Designing a nanobody against a Bacillus DUF3139 protein

The starting design is a nanobody whose three binding loops, CDR1 to CDR3, rest on the strands and adjoining loops of a DUF3139 domain-containing protein from Bacillus sp. M6-12. Every structure and binding verdict here comes from computation, not experiment.

Target: MVTPYAVSYYLNHGNPYHQYMVNKYIPPYIEEQGYTKEDIEMAGYIEPKYLINRDYLHGHYEVVFKDELDITYFYGVEKWNHKVKQFCERDTLRPDGVIDITKGNTKHLEKDCINSMDNRD

Starting nanobody: QVQLVESGGGSVQAGGSLRLSCAASGVISGIVASGWFRQAPGKQREFVAAISRTGVVTYYADSVKGRFTITRDNAKNTMYLQMDSLKPEDTAVYYCNAKYRSSLGRVDNYWGQGTQVTVSS

Computed backbone of the complex, before any changes:
């Protein structure tokens, strides 16, 4: 039975299964890429309002690196094989308070990143 | 589904200080950045200050640098704008703003209703 409190929790905190899976698979991947906790200013689970890509769990993992404090990177977990991919989209907080989707190369962008809009319903 | 409520506005003489508050409620887990904007009569809304989700990155409009300070209290889900050395030119309606992650390619803006700040000579 789905109660109003369960729906409210999901809307406020995201899907617990997605959160568990993202937090299980993504931090080890980041270590495999050669990063340590000293490279990272902030990292954690985030769940966007809308489904991004059918092949990936809805929740993502955001990372801010200490040498690029104004850029946020995003990672996802594939639904079936649990492989981790970095998404190509990155946020930049601009000095005028606007969030731009970052274009071009940045220090921690992976060459095999995926576009979140691919296979979007 | 983010609600923002400003408080702390009022009237002061030039050289005085005010502290604005912006309390956030609702689905706040998707907020990625916050800030303050202001609008004087007959003028367009202009940027005042911004703060990243981590609080590590802050930006200020040139007209307020050194006089205004943006901070946040994550335990209270409240953002503050400390305004010191106020000038008559700071007279405006001040709006708090939150940037919300809709998808990796999209950020939505939420606005408060505004609070009036009046600085007399």
């Amino acid at each position: 039975m789905v109660t109003p409190y369960a729906v409210s929790y999901y809307l406020n905190h995201g899907n617990p299964y997605h959160q568990y899976m993202v937090n299980k698979y993504i931090p080890p991947y980041i270590e495999e890429q050669g990063y340590t906790k000293e490279d990272i200013e902030m990292a954690g689970y985030i769940e966007p309002k809308y489904l991004i890509n059918r092949d990936y769990l809805h929740g993502h993992y955001e990372v801010v690196f200490k040498d690029e404090l104004d850029i946020t990177y995003f990672y996802g977990v594939e639904k079936w094989n649990h492989k981790v991919k970095q998404f190509c989209e990155r946020d930049t907080l601009r000095p005028d308070g606007v969030i731009d989707i970052t274009k071009g190369n940045t220090k921690h962008l992976e060459k095999d990143c995926i576009n979140s809009m691919d296979n979007r319903d | 589904q983010v609600q923002l409520v400003e408080s702390g506005g009022g009237s002061v003489q030039a050289g005085g200080s005010l502290r604005l508050s912006c309390a956030a409620s609702g689905v706040i887990s998707g907020i990625v950045a916050s800030g303050w904007f202001r609008q004087a009569p007959g003028k367009q809304r202009e940027f005042v200050a911004a703060i990243s989700r981590t609080g590590v990155v802050t930006y200020y409009a040139d007209s307020v640098k050194g006089r205004f300070t943006i901070t946040r209290d994550n335990a209270k889900n409240t953002m503050y704008l400390q305004m010191d050395s106020l000038k008559p030119e700071d007279t405006a309606v001040y709006y708090c703003n939150a940037k919300y992650r809709s998808s990796l390619g999209r950020v939505d803006n939420y606005w408060g209703q505004g609070t009036q700040v009046t600085v007399s000579s």

Numbering runs sequentially along each chain, not by an antibody scheme. The nanobody's CDR2 lies against target Glu41, Met42, Leu69 and Leu93 to Pro95, while framework Phe47 covers target Pro95 to Gly97. CDR3 runs along target Pro48 to Tyr50 and sets Leu104 among target His60, Phe74 and Phe87. Nanobody Arg53 and Arg101 form salt bridges with target Glu62 and Asp91, respectively.

All mutations are in the nanobody. Each variant is made from, and compared with, the working design, meaning the best so far.

Q: What does Val56Ala do in CDR2?

A: It is predicted to be neutral and is not kept. Valine touches target Glu41 and Leu69, whereas alanine reaches only Leu69, so the Glu41 contact seems dispensable here.

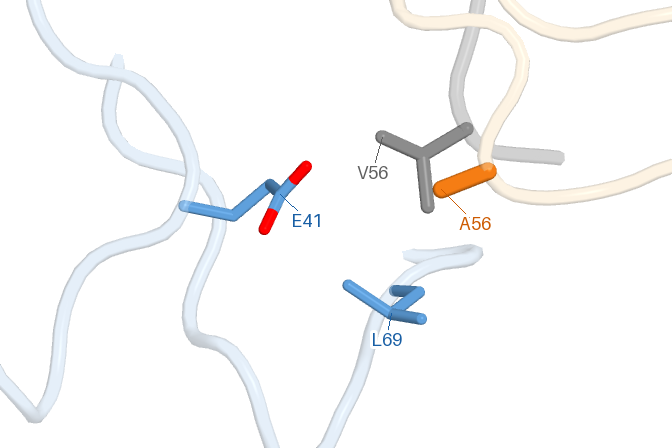
Val56Ala beside target Glu41 and Leu69, with the old side chain gray, the new one orange and target residues blue. Here and below, any dashes link polar atoms that lie close in one sampled model; the discussion ignores those that don't recur across predictions.

Q: How does Ser52Leu, also in CDR2, fare?

A: The prediction is neutral, so serine stays. Leucine rests against target Leu93, which serine only grazes, but nanobody Ala33 loses that same partner. One hydrophobic contact may simply replace another.

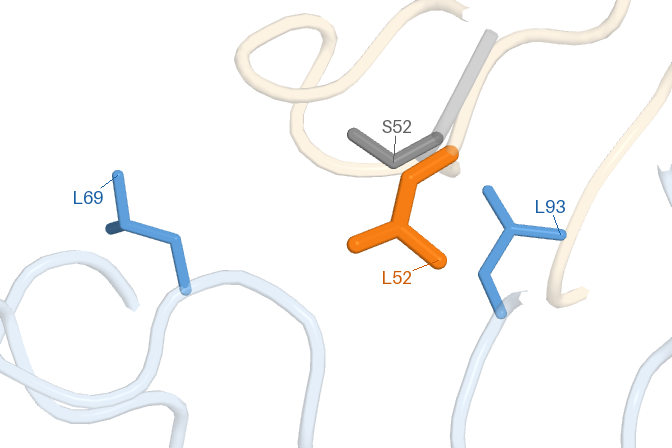
Ser52Leu with target Leu69 and Leu93.

Q: What follows from Gly30Leu in CDR1?

A: This mutation is predicted to be beneficial and enters the working design. Glycine has no lasting contact, while leucine lies against target Ile46 and Pro48, displacing nanobody Arg101 from Ile46. Nanobody Val32 and Thr54 also pick up contacts. Covering the nonpolar patch with a greasy side chain probably explains the gain.

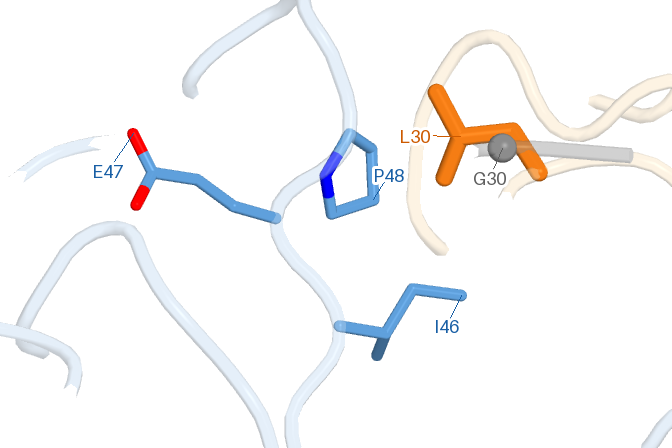
Gly30Leu with target Ile46, Glu47 and Pro48.

Q: What about Ser102Pro in CDR3?

A: It is predicted to be neutral and is set aside. Serine leans on target Tyr50 and shares a backbone hydrogen bond with it. Proline still touches Tyr50 but bonds to the backbone of target Lys49. A new salt bridge from nanobody Arg101 to target Glu62 may offset packing lost by nanobody Leu30 and Leu104.

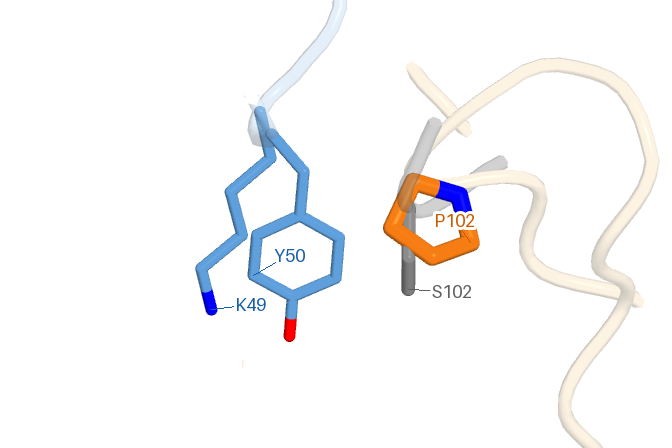
Ser102Pro with target Lys49 and Tyr50.

Q: How do Val57His in CDR2 and Leu104Asn in CDR3 fare together?

A: The pair is predicted to be strongly deleterious and is dropped. Val57 ordinarily touches target Leu69, and Leu104 nestles among target Ile52, His60, Phe74, Phe87 and Ser116. The variant cannot be placed reliably, so its contacts are unknown. Both mutations put polar groups against largely hydrophobic surfaces, and either could be responsible.

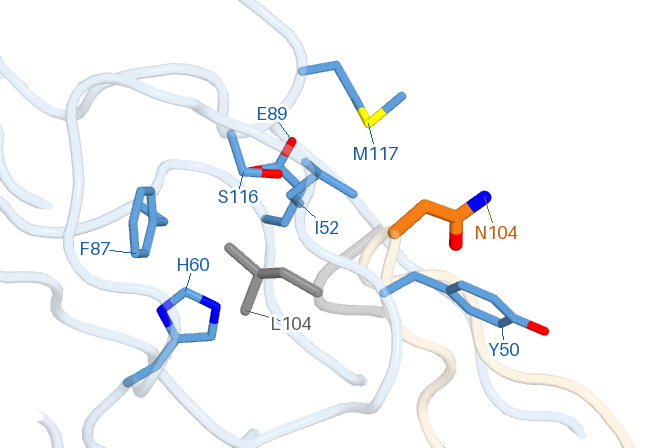
Leu104Asn, laid onto the earlier design's pose, with target residues including Ile52, His60 and Phe87.

Q: What comes of Val32Ala in CDR1 with Gly105Ser in CDR3?

A: Together they are predicted to be beneficial, and both join Leu30 in the working design. Position 32 gives up target Ile99 and only brushes Asp91. Ser105 settles against target Met117, where glycine made just glancing contacts nearby, and nanobody Arg53 adds packing against target Glu62. Relieved crowding or the new contacts could explain the gain, but neither mutation is tested alone.

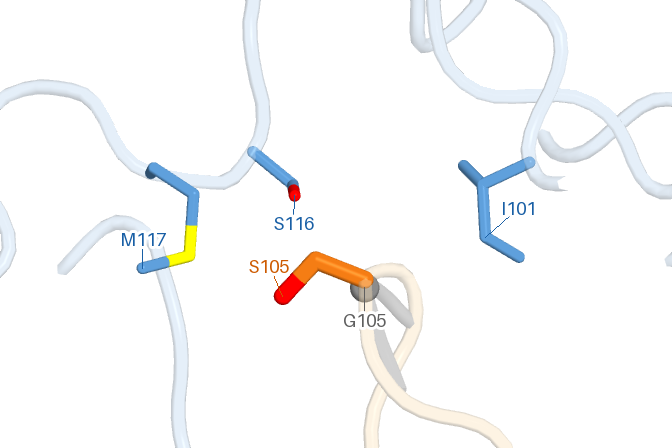
Gly105Ser with target Ile101, Ser116 and Met117.

Q: What happens with Val27Ala in CDR1 and Ser102Leu?

A: A neutral result is predicted, and neither is retained. Position 27 has no persistent contact before or after. Leu102 keeps serine's hold on target Tyr50 and adds a backbone hydrogen bond to Lys49, while nanobody Ser105 loses target Met117. Backbone bonds need no particular side chain, which may explain the tolerance.

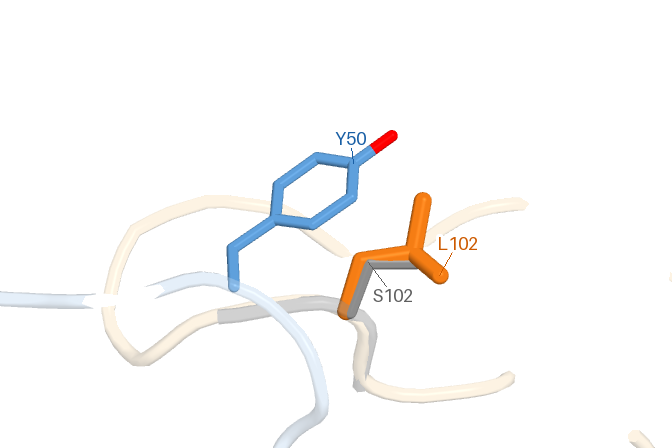
Ser102Leu with target Tyr50.

Q: And Tyr59Ala in CDR2 with Ser102Phe?

A: This variant is predicted to be deleterious and is discarded. Tyrosine spans target Leu93, Arg94 and Pro95, but alanine reaches only Pro95. Phe102 preserves the packing and backbone bond with target Tyr50. Losing the broad ring at 59 is therefore the likelier cause, though it is not isolated.

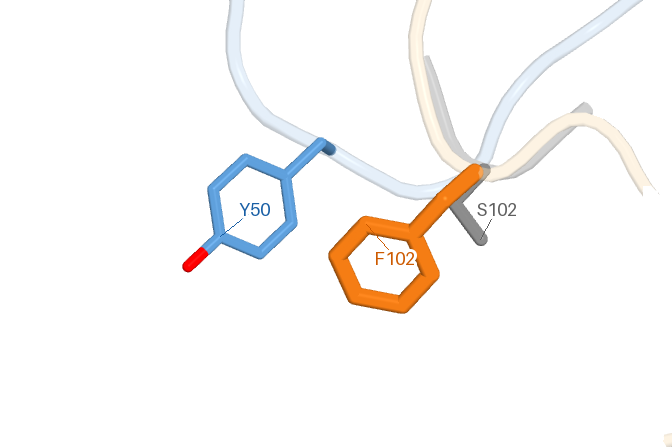
Ser102Phe with target Tyr50.

Q: What is the effect of Ser103Arg in CDR3?

A: The predicted effect is deleterious, so serine remains. Arginine lies on target Tyr50, which serine merely skims, but nanobody Leu30 and Arg101 both lose target Pro48. The long side chain may gain its contact by unsettling more useful ones.

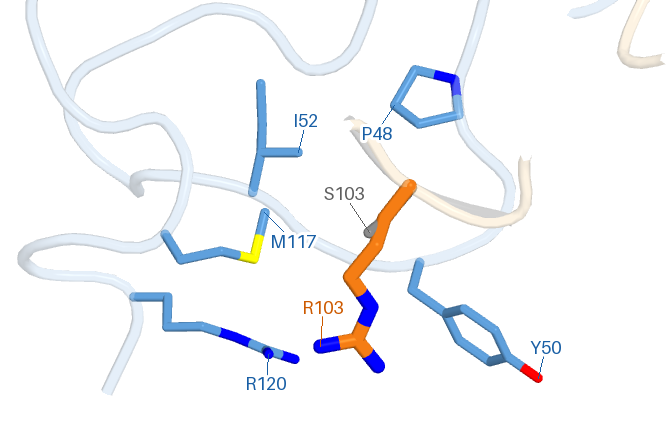
Ser103Arg with target residues including Pro48, Tyr50 and Ile52.

Q: How does CDR1 respond to Val27Leu with Leu30Asp?

A: The combination is predicted to be strongly deleterious and is not adopted. Position 27 still has no stable partner. Leu30 sits on target Glu47 and Pro48, whereas aspartate scarcely reaches Ile46 and Glu47, and nanobody Arg101 also loses Pro48. New contacts from nanobody Lys99 do not compensate. Asp30 plausibly both uncovers the nonpolar patch and repels Glu47.

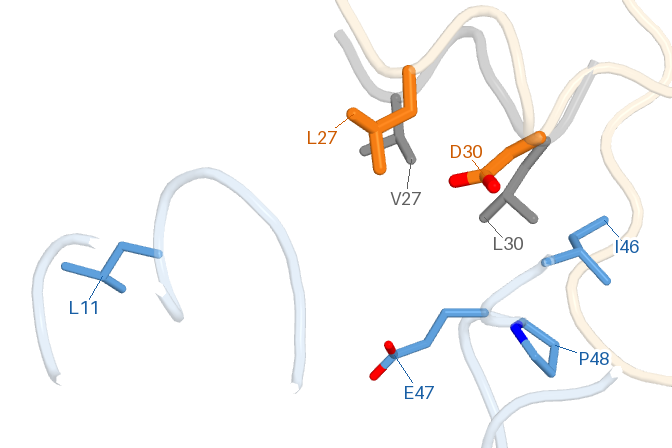
Leu30Asp and Val27Leu with target Leu11, Ile46, Glu47 and Pro48.

Q: What does Arg101His do in CDR3?

A: It is predicted to be deleterious, and arginine is kept. Arginine lies against target Pro48 and Phe74 and forms a salt bridge with Asp91. Histidine touches and hydrogen-bonds to Asp91 but loses the other two. Shorter and mostly uncharged, it apparently cannot match arginine's reach and charge.

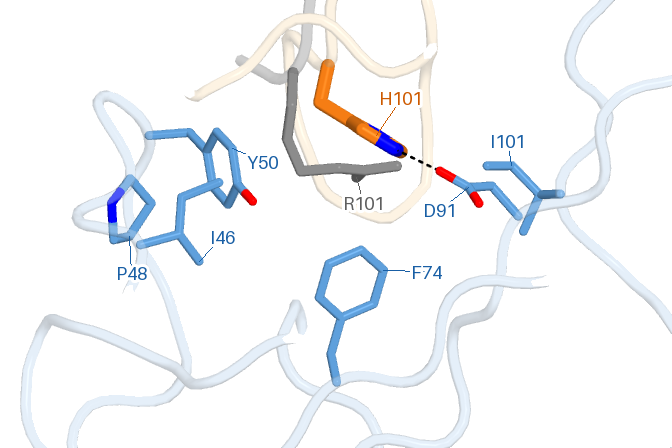
Arg101His with target residues including Pro48, Phe74 and Asp91.

Q: What results from Leu30Ser with Ser102Glu?

A: The prediction is strongly deleterious, and both are left behind. Ser30 trades leucine's packing on target Glu47 and Pro48 for a hydrogen bond to the Glu47 backbone. Glu102 holds target Tyr50 and adds a salt bridge and backbone bond with Lys49. As with Asp30, lost hydrophobic cover is the likely cost, though Glu102 may contribute.

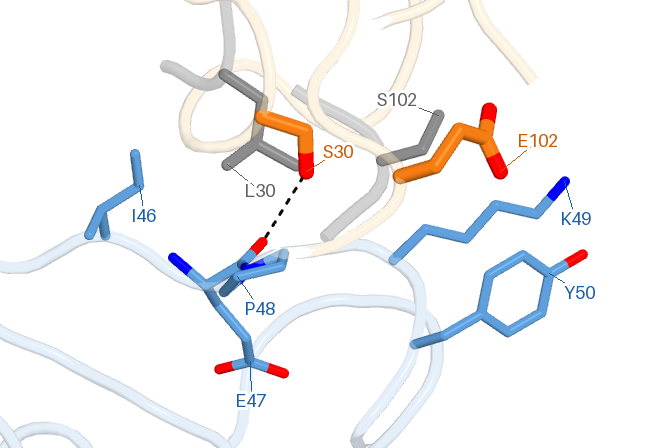
Ser102Glu and Leu30Ser with target Ile46 through Tyr50.

Q: How does Ser102Tyr fare alone?

A: Tyrosine is predicted to be neutral and is not carried forward. It retains serine's packing and backbone bond with target Tyr50. Tolerance of this ring supports blaming Tyr59Ala for the earlier loss alongside Ser102Phe.

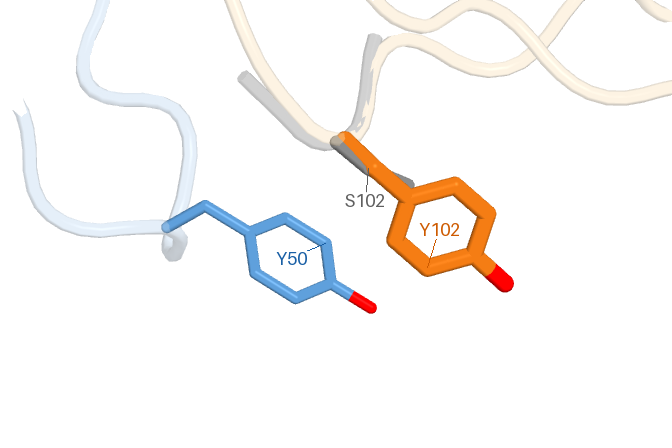
Ser102Tyr with target Tyr50.

Q: What about Ser102Val?

A: Again the predicted result is neutral, leaving the working design unchanged. Valine holds target Tyr50 as serine does, although nanobody Ser105 loses target Met117. That contact seems inessential, and position 102 appears to work mainly through its backbone.

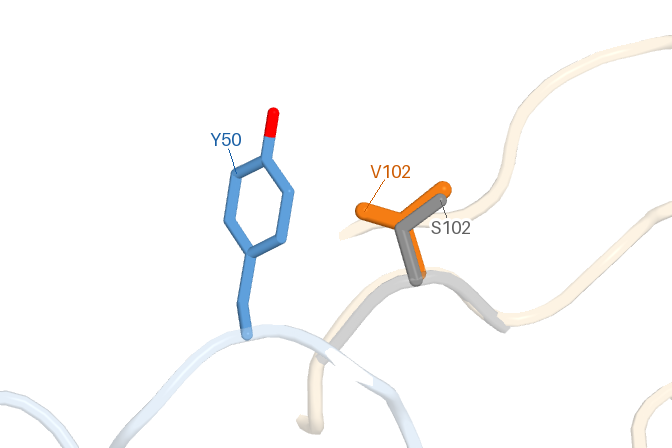
Ser102Val with target Tyr50.

Q: What follows from Ala32Met in CDR1 with Lys99Tyr in CDR3?

A: These mutations are predicted to be deleterious and are rejected. Tyr99 adds target Val98 to lysine's contact with Ile99. Alanine grazes target Asp91, while Met32 also brushes Ile46, Glu62, Phe74 and others without settling. Nanobody Arg53 loses packing on target Met42 and Glu62, and Thr54 loses target Val64. Added bulk from either mutation may push CDR2 away.

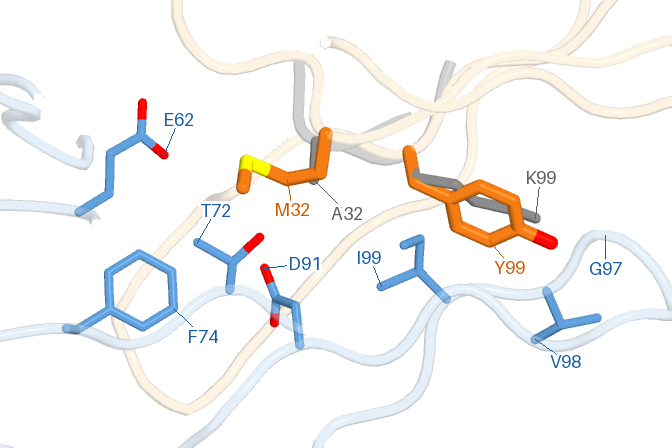
Lys99Tyr and Ala32Met with target residues including Glu62, Phe74, Asp91, Val98 and Ile99.

Q: How do Arg53Lys in CDR2 and Val107Ile in CDR3 fare?

A: The pair is predicted to be beneficial and joins the working design. Lysine keeps arginine's packing on target Met42 and Glu62 and its salt bridge to Glu62. Isoleucine, like valine, touches target Ile99. Nanobody Arg106 newly meets target Tyr50, but such similar contacts do not clearly explain the gain or show which mutation supplies it.

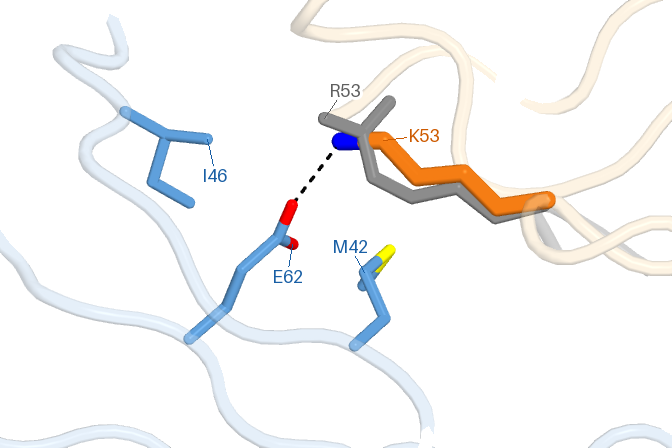
Arg53Lys with target Met42, Ile46 and Glu62.

The best design overall carries Gly30Leu, Val32Ala, Arg53Lys, Gly105Ser and Val107Ile. It is predicted to bind far better than the start, with a confidently modelled interface.

Final nanobody: QVQLVESGGGSVQAGGSLRLSCAASGVISLIAASGWFRQAPGKQREFVAAISKTGVVTYYADSVKGRFTITRDNAKNTMYLQMDSLKPEDTAVYYCNAKYRSSLSRIDNYWGQGTQVTVSS

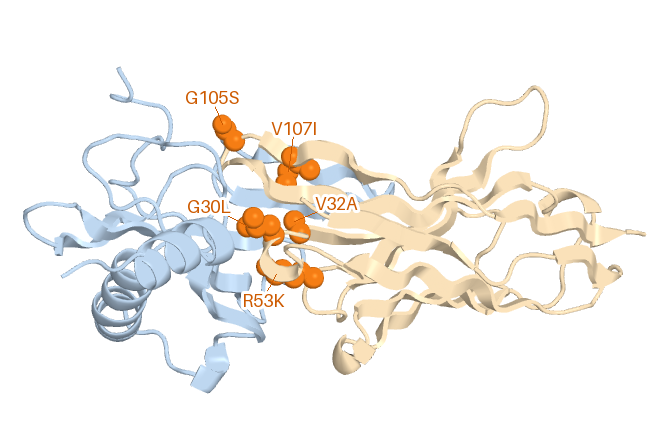
The final complex, with the target pale blue, the nanobody pale orange and side chains that differ from the start as orange spheres.

For this target, the predictions favor hydrophobic cover combined with well-placed positive charges. The clearest preference is for leucine at nanobody position 30, over target Ile46 to Pro48. Arginine at 101 pairs with target Asp91 while packing on Pro48 and Phe74, and a basic residue at 53 meets target Glu62. Paired mutations suggest keeping Tyr59 across target Leu93 to Pro95, Val57 against target Leu69, and Leu104 among the target's aromatic rings. The best design also has small residues at 32 and 105 and isoleucine at 107 against target Ile99, though their separate contributions are unknown.

Position 102 accepts varied uncharged side chains while its backbone pairs with target Lys49 or Tyr50. The predictions discourage polar or acidic residues at 30, histidine at 101, arginine at 103, polar replacements at 57 and 104 together, and combined bulk at 32 and 99. A new contact seems to help little when it displaces the packing already in place.